Engineer: What surface does the binder cover on this target, the CRISPR-associated endonuclease Cas2 from Deinococcus lacus?

The target sequence: MNLYLVAYDISDDKARRRAVTLLSRRGVRIQRSVFEVLAYPAGLRRLLATLERLLGPEDSVVAYRLNAEREWVGVLLPELPEQRVSLL

The starting binder, a 70-residue minibinder: DPDLAKIMEGVVKDPNISLAAKEDLHEKYFSMILQAYKRAKKAGDKKAIKNLEKQFKEMEKLSKEIDKMS

This is the structural model for those sequences.
Amino acid sequence: MNLYLVAYDISDDKARRRAVTLLSRRGVRIQRSVFEVLAYPAGLRRLLATLERLLGPEDSVVAYRLNAEREWVGVLLPELPEQRVSLL
Amino acid sequence: DPDLAKIMEGVVKDPNISLAAKEDLHEKYFSMILQAYKRAKKAGDKKAIKNLEKQFKEMEKLSKEIDKMS
């Protein structure tokens, strides 16, 4: 199972709320438009395909695989970092 | 609430369940545990938080067992 950083830029409010709902089931919101997600590669591909259907012409979603040493950090962290600057 | 990590342990050990199905079920049960954890945190339910953290640790162990199968 891999840890991913998923970031989106979605203009439509309804589509953006739907993306937040989908991503919140699979991970933790670490910034307004950024999630840390735990998934297998096949599960991530399905999630990204579902998110793609929400995108307008100028919207985007990107996913980056993170280092395995941080596999569960996003899940066990209570909330966004308390400090305004963090190195993870 | 059932112990989903205990149920997932049974899934991992079952030779009749495909690797792809083990991965799919792990992701499903992980998502359910995560949503329960977020609710317990919001409610300040310390007993539920402690139980769900234990389940996360077991789910992480089980994910490593699944990874060895691929």
């Amino acid at each position: 199972m891999n840890l991913y950083l998923v970031a989106y830029d979605i203009s439509d409010d309804k589509a953006r709320r739907r993306a937040v709902t989908l991503l919140s089931r699979r991970g933790v919101r670490i910034q307004r438009s950024v999630f840390e997600v735990l998934a297998y590669p096949a599960g991530l591909r399905r999630l990204l395909a579902t998110l793609e259907r929400l995108l307008g012409p100028e919207d985007s979603v990107v996913a980056y695989r993170l280092n395995a040493e941080r596999e569960w950090v996003g899940v066990l962290l209570p909330e966004l970092p308390e400090q305004r600057v963090s190195l993870l | 609430d059932p112990d989903l990590a205990k149920i997932m342990e049974g899934v991992v050990k079952d030779p009749n369940i495909s690797l792809a199905a083990k991965e799919d079920l792990h992701e499903k049960y992980f998502s359910m545990i995560l949503q329960a954890y977020k609710r317990a945190k919001k409610a300040g339910d310390k007993k539920a938080i402690k139980n769900l953290e234990k389940q996360f640790k077991e789910m992480e162990k089980l994910s490593k067992e699944i990874d060895k199968m691929s």

Analyst: Its second and third helices cover a patch of helix, strand and loop. The target offers positive charge at R25, R26 and R46, nonpolar surface at M1, L38, Y40 and W72, and exposed backbone groups. All structures and binding effects here are computed, and no binder has been made or measured.

Engineer: What does Q35M/E60Q/I66L do to the starting binder?

Analyst: Computed binding goes up, making this variant the incumbent. On helix 2, M35 rests against target R25, which glutamine only grazed. On helix 3, E60 simply lay against target W72, whereas Q60 also meets E71 and hydrogen-bonds to the backbone of R70 and W72. An amide can donate hydrogen bonds where a carboxylate cannot, which may help. L66 has less contact with target Y40 than isoleucine did, and binder E27 gains a salt bridge to target R46. No single replacement can take the credit.

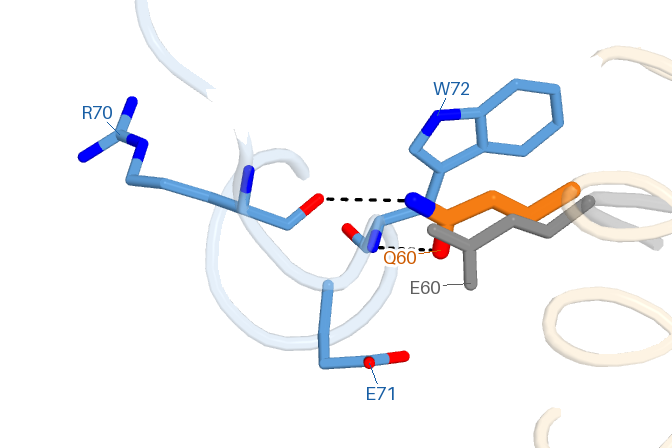
E60Q beside target R70, E71 and W72, with the old side chain gray, the new one orange and target residues blue. Each close-up shows one of several predicted models, with close polar atoms joined by dashes; the discussion ignores those that don't recur across predictions.

Engineer: And E23Y/S31E/Q60M on that incumbent?

Analyst: It is a much poorer predicted binder. On helix 2, Y23 still touches target Y40, but E31 loses serine's hydrogen bond to the backbone of target R25. M60 contacts target L38 and W72 without glutamine's backbone bonds, and binder D24 loses its salt bridge to target R46. Nonpolar contact apparently fails to make up for the polar losses.

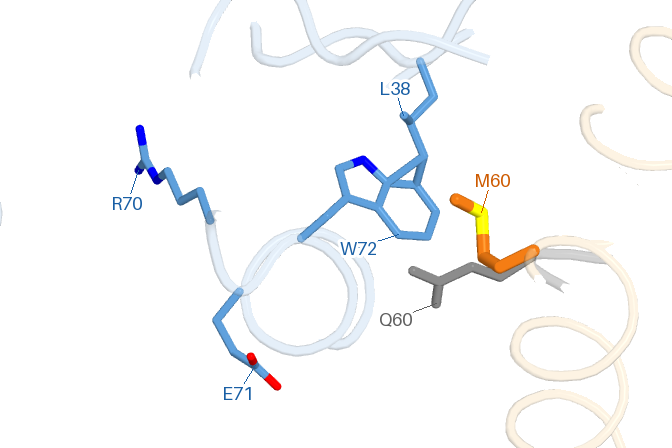
Q60M with target L38, R70, E71 and W72.

Engineer: How does E27D/F30Y/K38A fare, all on helix 2?

Analyst: Computed binding falls steeply, and the variant has no reliable placement. In the incumbent, E27 pairs with target R26 and R46, F30 lies against target L38 and W72, and K38 bonds to the backbone of target S24 and G27. Shortening the acid, adding a hydroxyl to the ring or removing the amine could each be responsible.

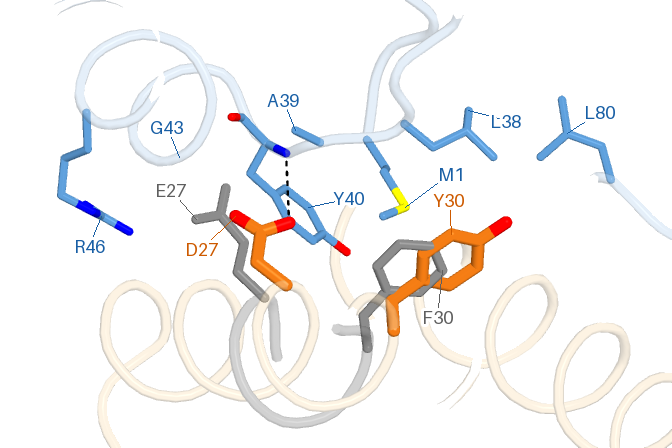
E27D and F30Y near target M1, L38, Y40 and R46.

Engineer: What about L34K alone?

Analyst: That is predicted to be strongly deleterious, leaving the binding mode uncertain. Leucine on helix 2 sits against target R26 and G27. Lysine would put a positive charge into that close contact beside an arginine, probably a poor match.

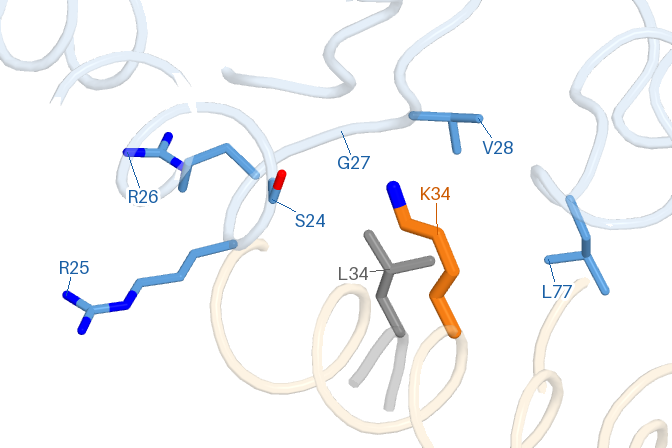
L34K beside target R25, R26, G27 and L77.

Engineer: What happens with D67M, near the end of helix 3?

Analyst: It is expected to enhance affinity, and becomes the incumbent. Aspartate hydrogen-bonded to the backbone of target M1; methionine instead lies against target Y40. Binder F30 also gains contact with target M1, while binder H26 leaves target W72. A flexible nonpolar chain beside the aromatic ring seems worth more than the lost bond.

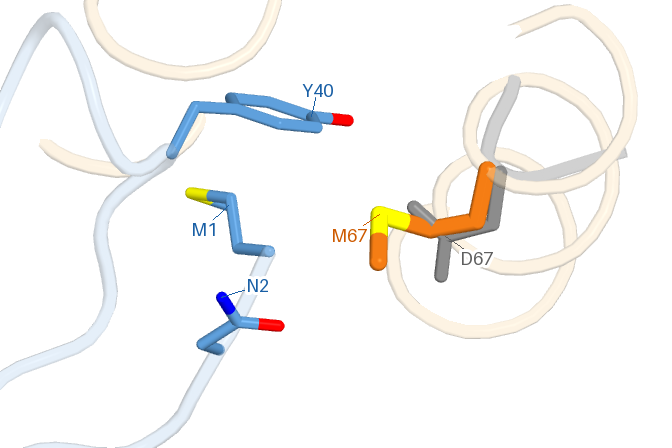
D67M with target M1, N2 and Y40.

Engineer: And E23D/E27M/Q60M/L66M?

Analyst: Computed binding drops sharply, with no dependable model of the complex. Methionine cannot reproduce E27's salt bridges or Q60's bonds to the target backbone, a plausible cause. E23 and, faintly, L66 touched target Y40, but their share cannot be separated.

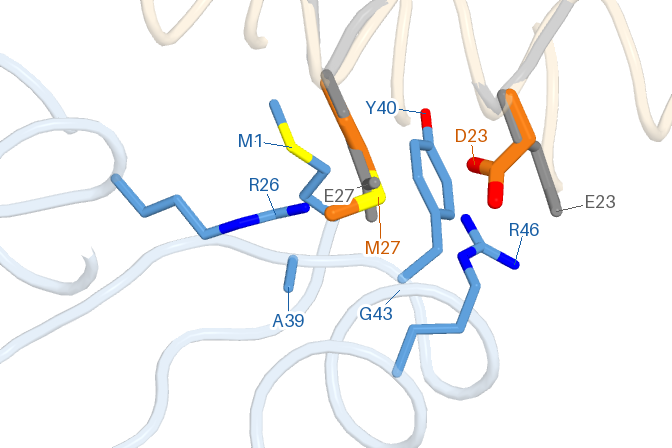
E27M and E23D, overlaid on the incumbent's pose, near target R26, Y40 and R46.

Engineer: What comes of D3N/A20E/F56L/K64E?

Analyst: This is a better predicted binder, and all its replacements carry forward. L56 on helix 3 touches target V73 and L77, just as phenylalanine did. Position 3 in a loop, 20 on helix 2 and 64 on helix 3 make no lasting target contact before or after. Elsewhere, binder F30 reaches target R26, and binder K41 forms a salt bridge with target E79. A small shift in fit may contribute, but the replaced residues' own contacts don't explain the gain.

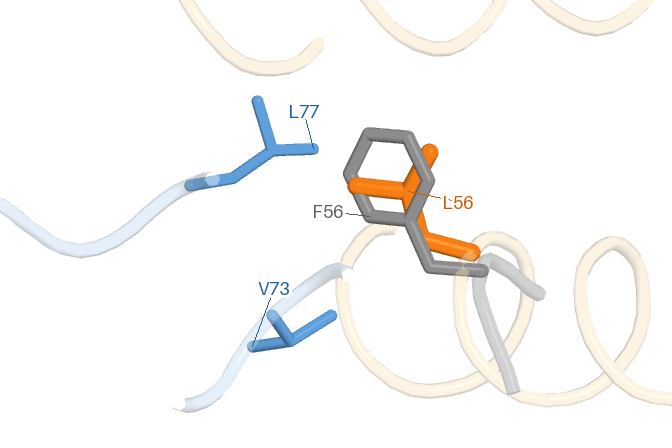
F56L against target V73 and L77.

Engineer: How about S31E/K38E/Q60K?

Analyst: It is expected to reduce affinity greatly, and its position on the target is unresolved. All the original residues hydrogen-bond to target backbone: S31 at R25, K38 at S24 and G27, and Q60 at R70 and W72. Such bonds need the right reach and donor or acceptor groups, which these replacements probably disturb.

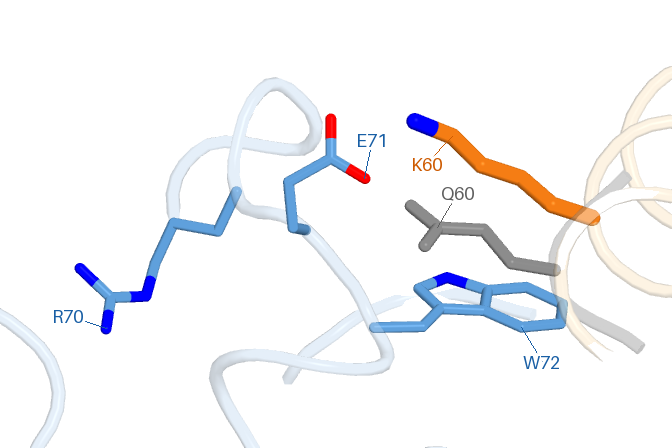
Q60K near target R70, E71 and W72.

Engineer: What does E27L do by itself?

Analyst: Computed binding goes far down, and no trustworthy pose emerges. Glutamate bridges target R26 and R46 and hydrogen-bonds to the backbone of target Y40. Leucine can do none of that, so the arginines would presumably lack a partner there.

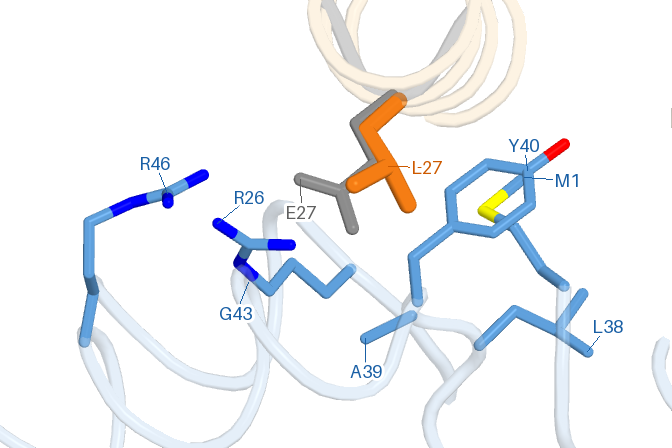
E27L, overlaid on the incumbent's pose, among target R26, Y40 and R46.

Engineer: And E23P/D24N/E27D/E53Q?

Analyst: The variant is a far poorer predicted binder, with no clear docking arrangement. N24 removes a charge that paired with target R46, D27 shortens another, and proline could distort helix 2 where E23 met target Y40. E53, on helix 3, touched target V73. Weaker arginine pairing is one of several possible causes.

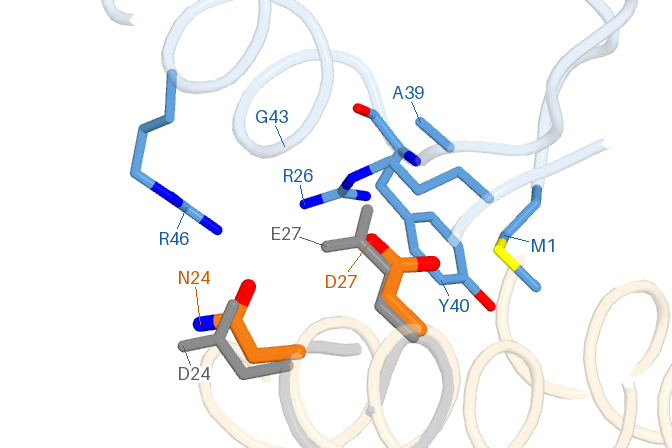
E27D and D24N, overlaid on the incumbent's pose, near target R26, Y40 and R46.

Engineer: What about E27M on its own?

Analyst: It is predicted to be highly deleterious. Methionine does find a place against target M1, Y40 and G43, but the salt bridges and backbone bond are gone, and binder M59 loses contact with target W72. With the leucine result, this suggests that filling the space cannot substitute for the carboxylate.

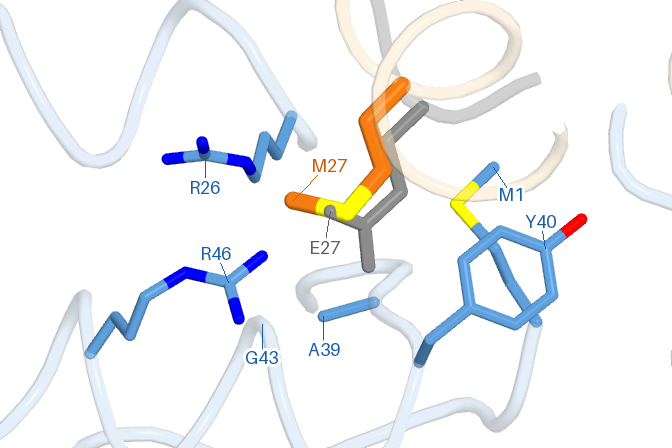
E27M with target M1, R26, Y40, G43 and R46.

Engineer: How does E23L/S31N/K38L/L56V compare?

Analyst: Computed binding is much lower, and the pose is too uncertain to give new contacts. Leucine at binder position 38 cannot make lysine's bonds to the target backbone, and N31 changes the reach toward target R25. V56 offers less side chain to target V73 and L77, while L23 alters the group beside target Y40. Any of these could contribute.

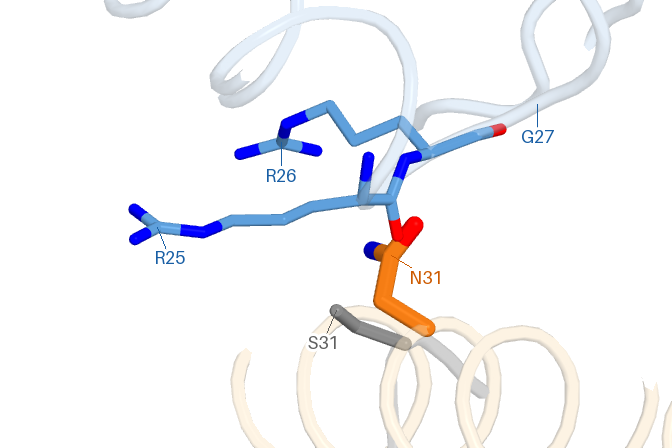
S31N, overlaid on the incumbent's pose, beside target R25, R26 and G27.

Engineer: And E27Y/F30E/S63T?

Analyst: A large reduction in affinity is expected, and the binder has no settled placement. Y27 removes the charge facing the target's arginines. E30 puts a charge where phenylalanine nestled among target M1, R26, L38 and W72, likely a costly burial. T63 adds a branch on helix 3, where serine bonded to the backbone of target M1; its own effect is unknown.

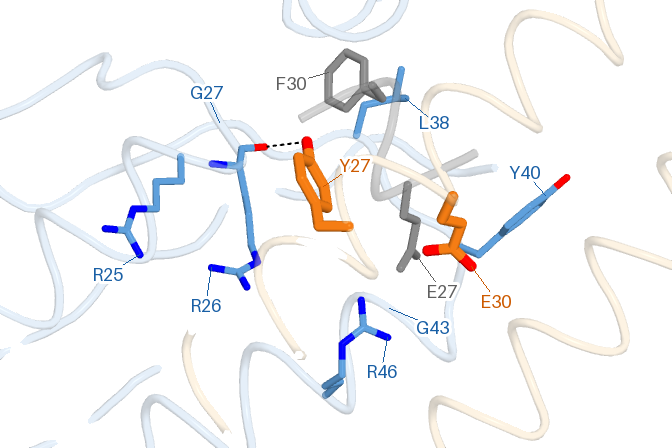
E27Y and F30E near target R26, L38, Y40 and R46.

Engineer: What does the larger side chain of S31W do?

Analyst: It makes a much poorer predicted binder. Tryptophan keeps a hydrogen bond to the backbone of target R25 and spreads over target S24 through G27. However, binder E27 loses target R46, which pairs with binder E20, and binder F30 and L34 lose target R26. The bulky ring seems to gain its contacts by displacing its neighbours.

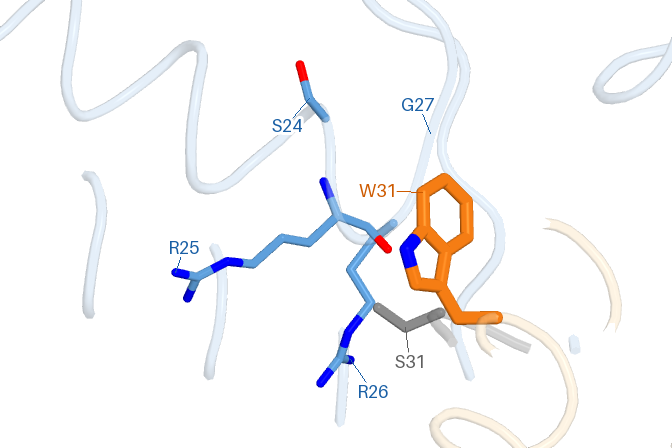
S31W against target S24, R25, R26 and G27.

Engineer: And E23D alone, which keeps the charge?

Analyst: That is predicted to be severely deleterious, with no convincing bound arrangement. Glutamate lies against target Y40. Aspartate is shorter and less favorable in a helix, which might matter, but this modest contact doesn't explain so large an effect.

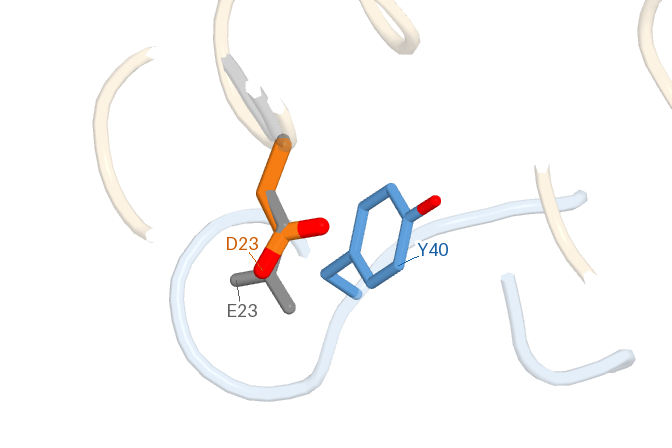
E23D, overlaid on the incumbent's pose, beside target Y40.

Engineer: What about E23K/F30Y/M35Q/M67D, which includes returns to starting residues?

Analyst: Computed binding goes down substantially. K23 still touches target Y40 and Q35 still touches target R25. Y30 retains target L38 and W72 but loses M1 and R26. D67 trades target Y40 for its former backbone bond to M1, and binder H26 also loses its hydrogen bond and contact with Y40. Poorer coverage of that tyrosine may be part of the cost.

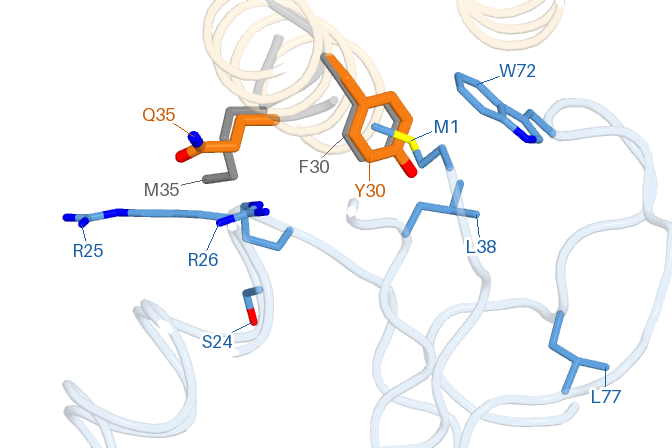
F30Y and M35Q with target M1, R25, R26, L38 and W72.

Engineer: How does E23T/E27R/F30L/L34Q fare?

Analyst: It is expected to reduce affinity markedly, and yields no credible pose. R27 would face target R26 and R46 with a like charge, so repulsion is plausible. The other replacements shorten the side chain at target Y40, remove the ring beside target W72 and put a polar group near target L77, so the blame cannot be assigned.

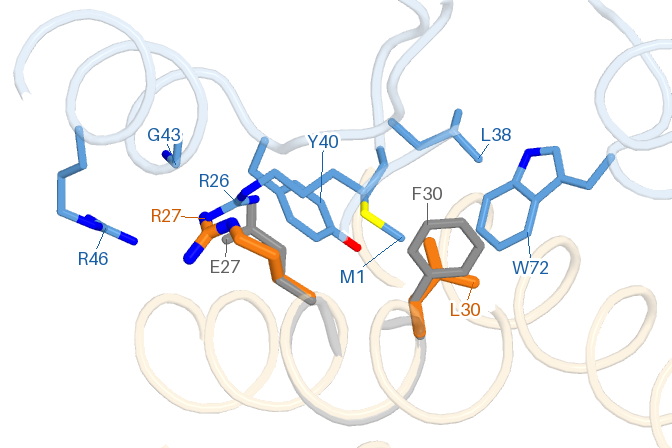
E27R and F30L, overlaid on the incumbent's pose, near target R26, L38, R46 and W72.

Engineer: And F30L/L34V/L56F, all staying nonpolar?

Analyst: This is a considerably poorer predicted binder. L30 keeps target M1, L38 and W72 but loses R26. V34 only brushes the surface, giving up leucine's hold on target R26, G27 and L77. F56 keeps target V73 and exchanges L77 for L76, and the salt bridge from binder K41 to target E79 disappears. Shape appears to matter here as well as hydrophobicity.

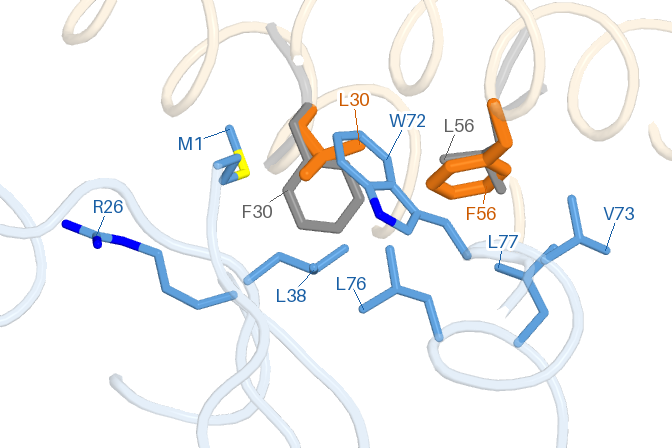
F30L and L56F with target R26, L38, W72, V73 and L77.

Engineer: What is the effect of Q60Y?

Analyst: Computed binding declines steeply. Glutamine bonded to the backbone of target R70 and W72, whereas tyrosine holds no consistent target contact. Binder F30, L34 and K41 also lose target R26, L77 and E79, respectively. The amide probably anchors helix 3 in a way the ring cannot.

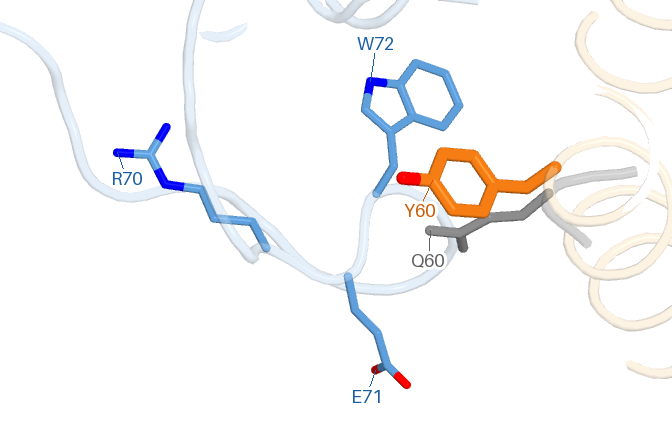
Q60Y beside target R70, E71 and W72.

Engineer: Which design comes out best overall?

Analyst: The incumbent carrying D3N/A20E/Q35M/F56L/E60Q/K64E/I66L/D67M. It is a far better predicted binder than the start, with a confidently modelled interface.

Its sequence: DPNLAKIMEGVVKDPNISLEAKEDLHEKYFSMILMAYKRAKKAGDKKAIKNLEKQLKEMQKLSEELMKMS

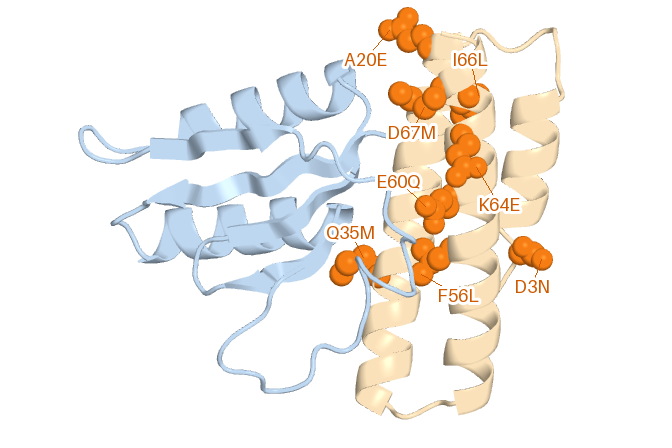
The whole final complex, with the target pale blue, the binder pale orange and side chains that differ from the start as orange spheres.

Engineer: So what does this target want from a binder?

Analyst: On helix 2, the predictions favor glutamate at 27 between target R26 and R46, glutamate at 23 beside target Y40, a small serine at 31 and leucine at 34. On helix 3, they favor glutamine at 60 for the target's loop backbone and methionine at 67 against target Y40. Single replacements support each of these choices.

The predicted best design also uses D24 to pair with target R46, F30 in the nonpolar patch, K38 to bond to target backbone, and M35 and L56 for nonpolar contact, though these are only varied in combination. The predictions argue against removing the charge at 27, shortening the acid at 23, placing lysine at 34, or putting a bulky aromatic at 31 or 60.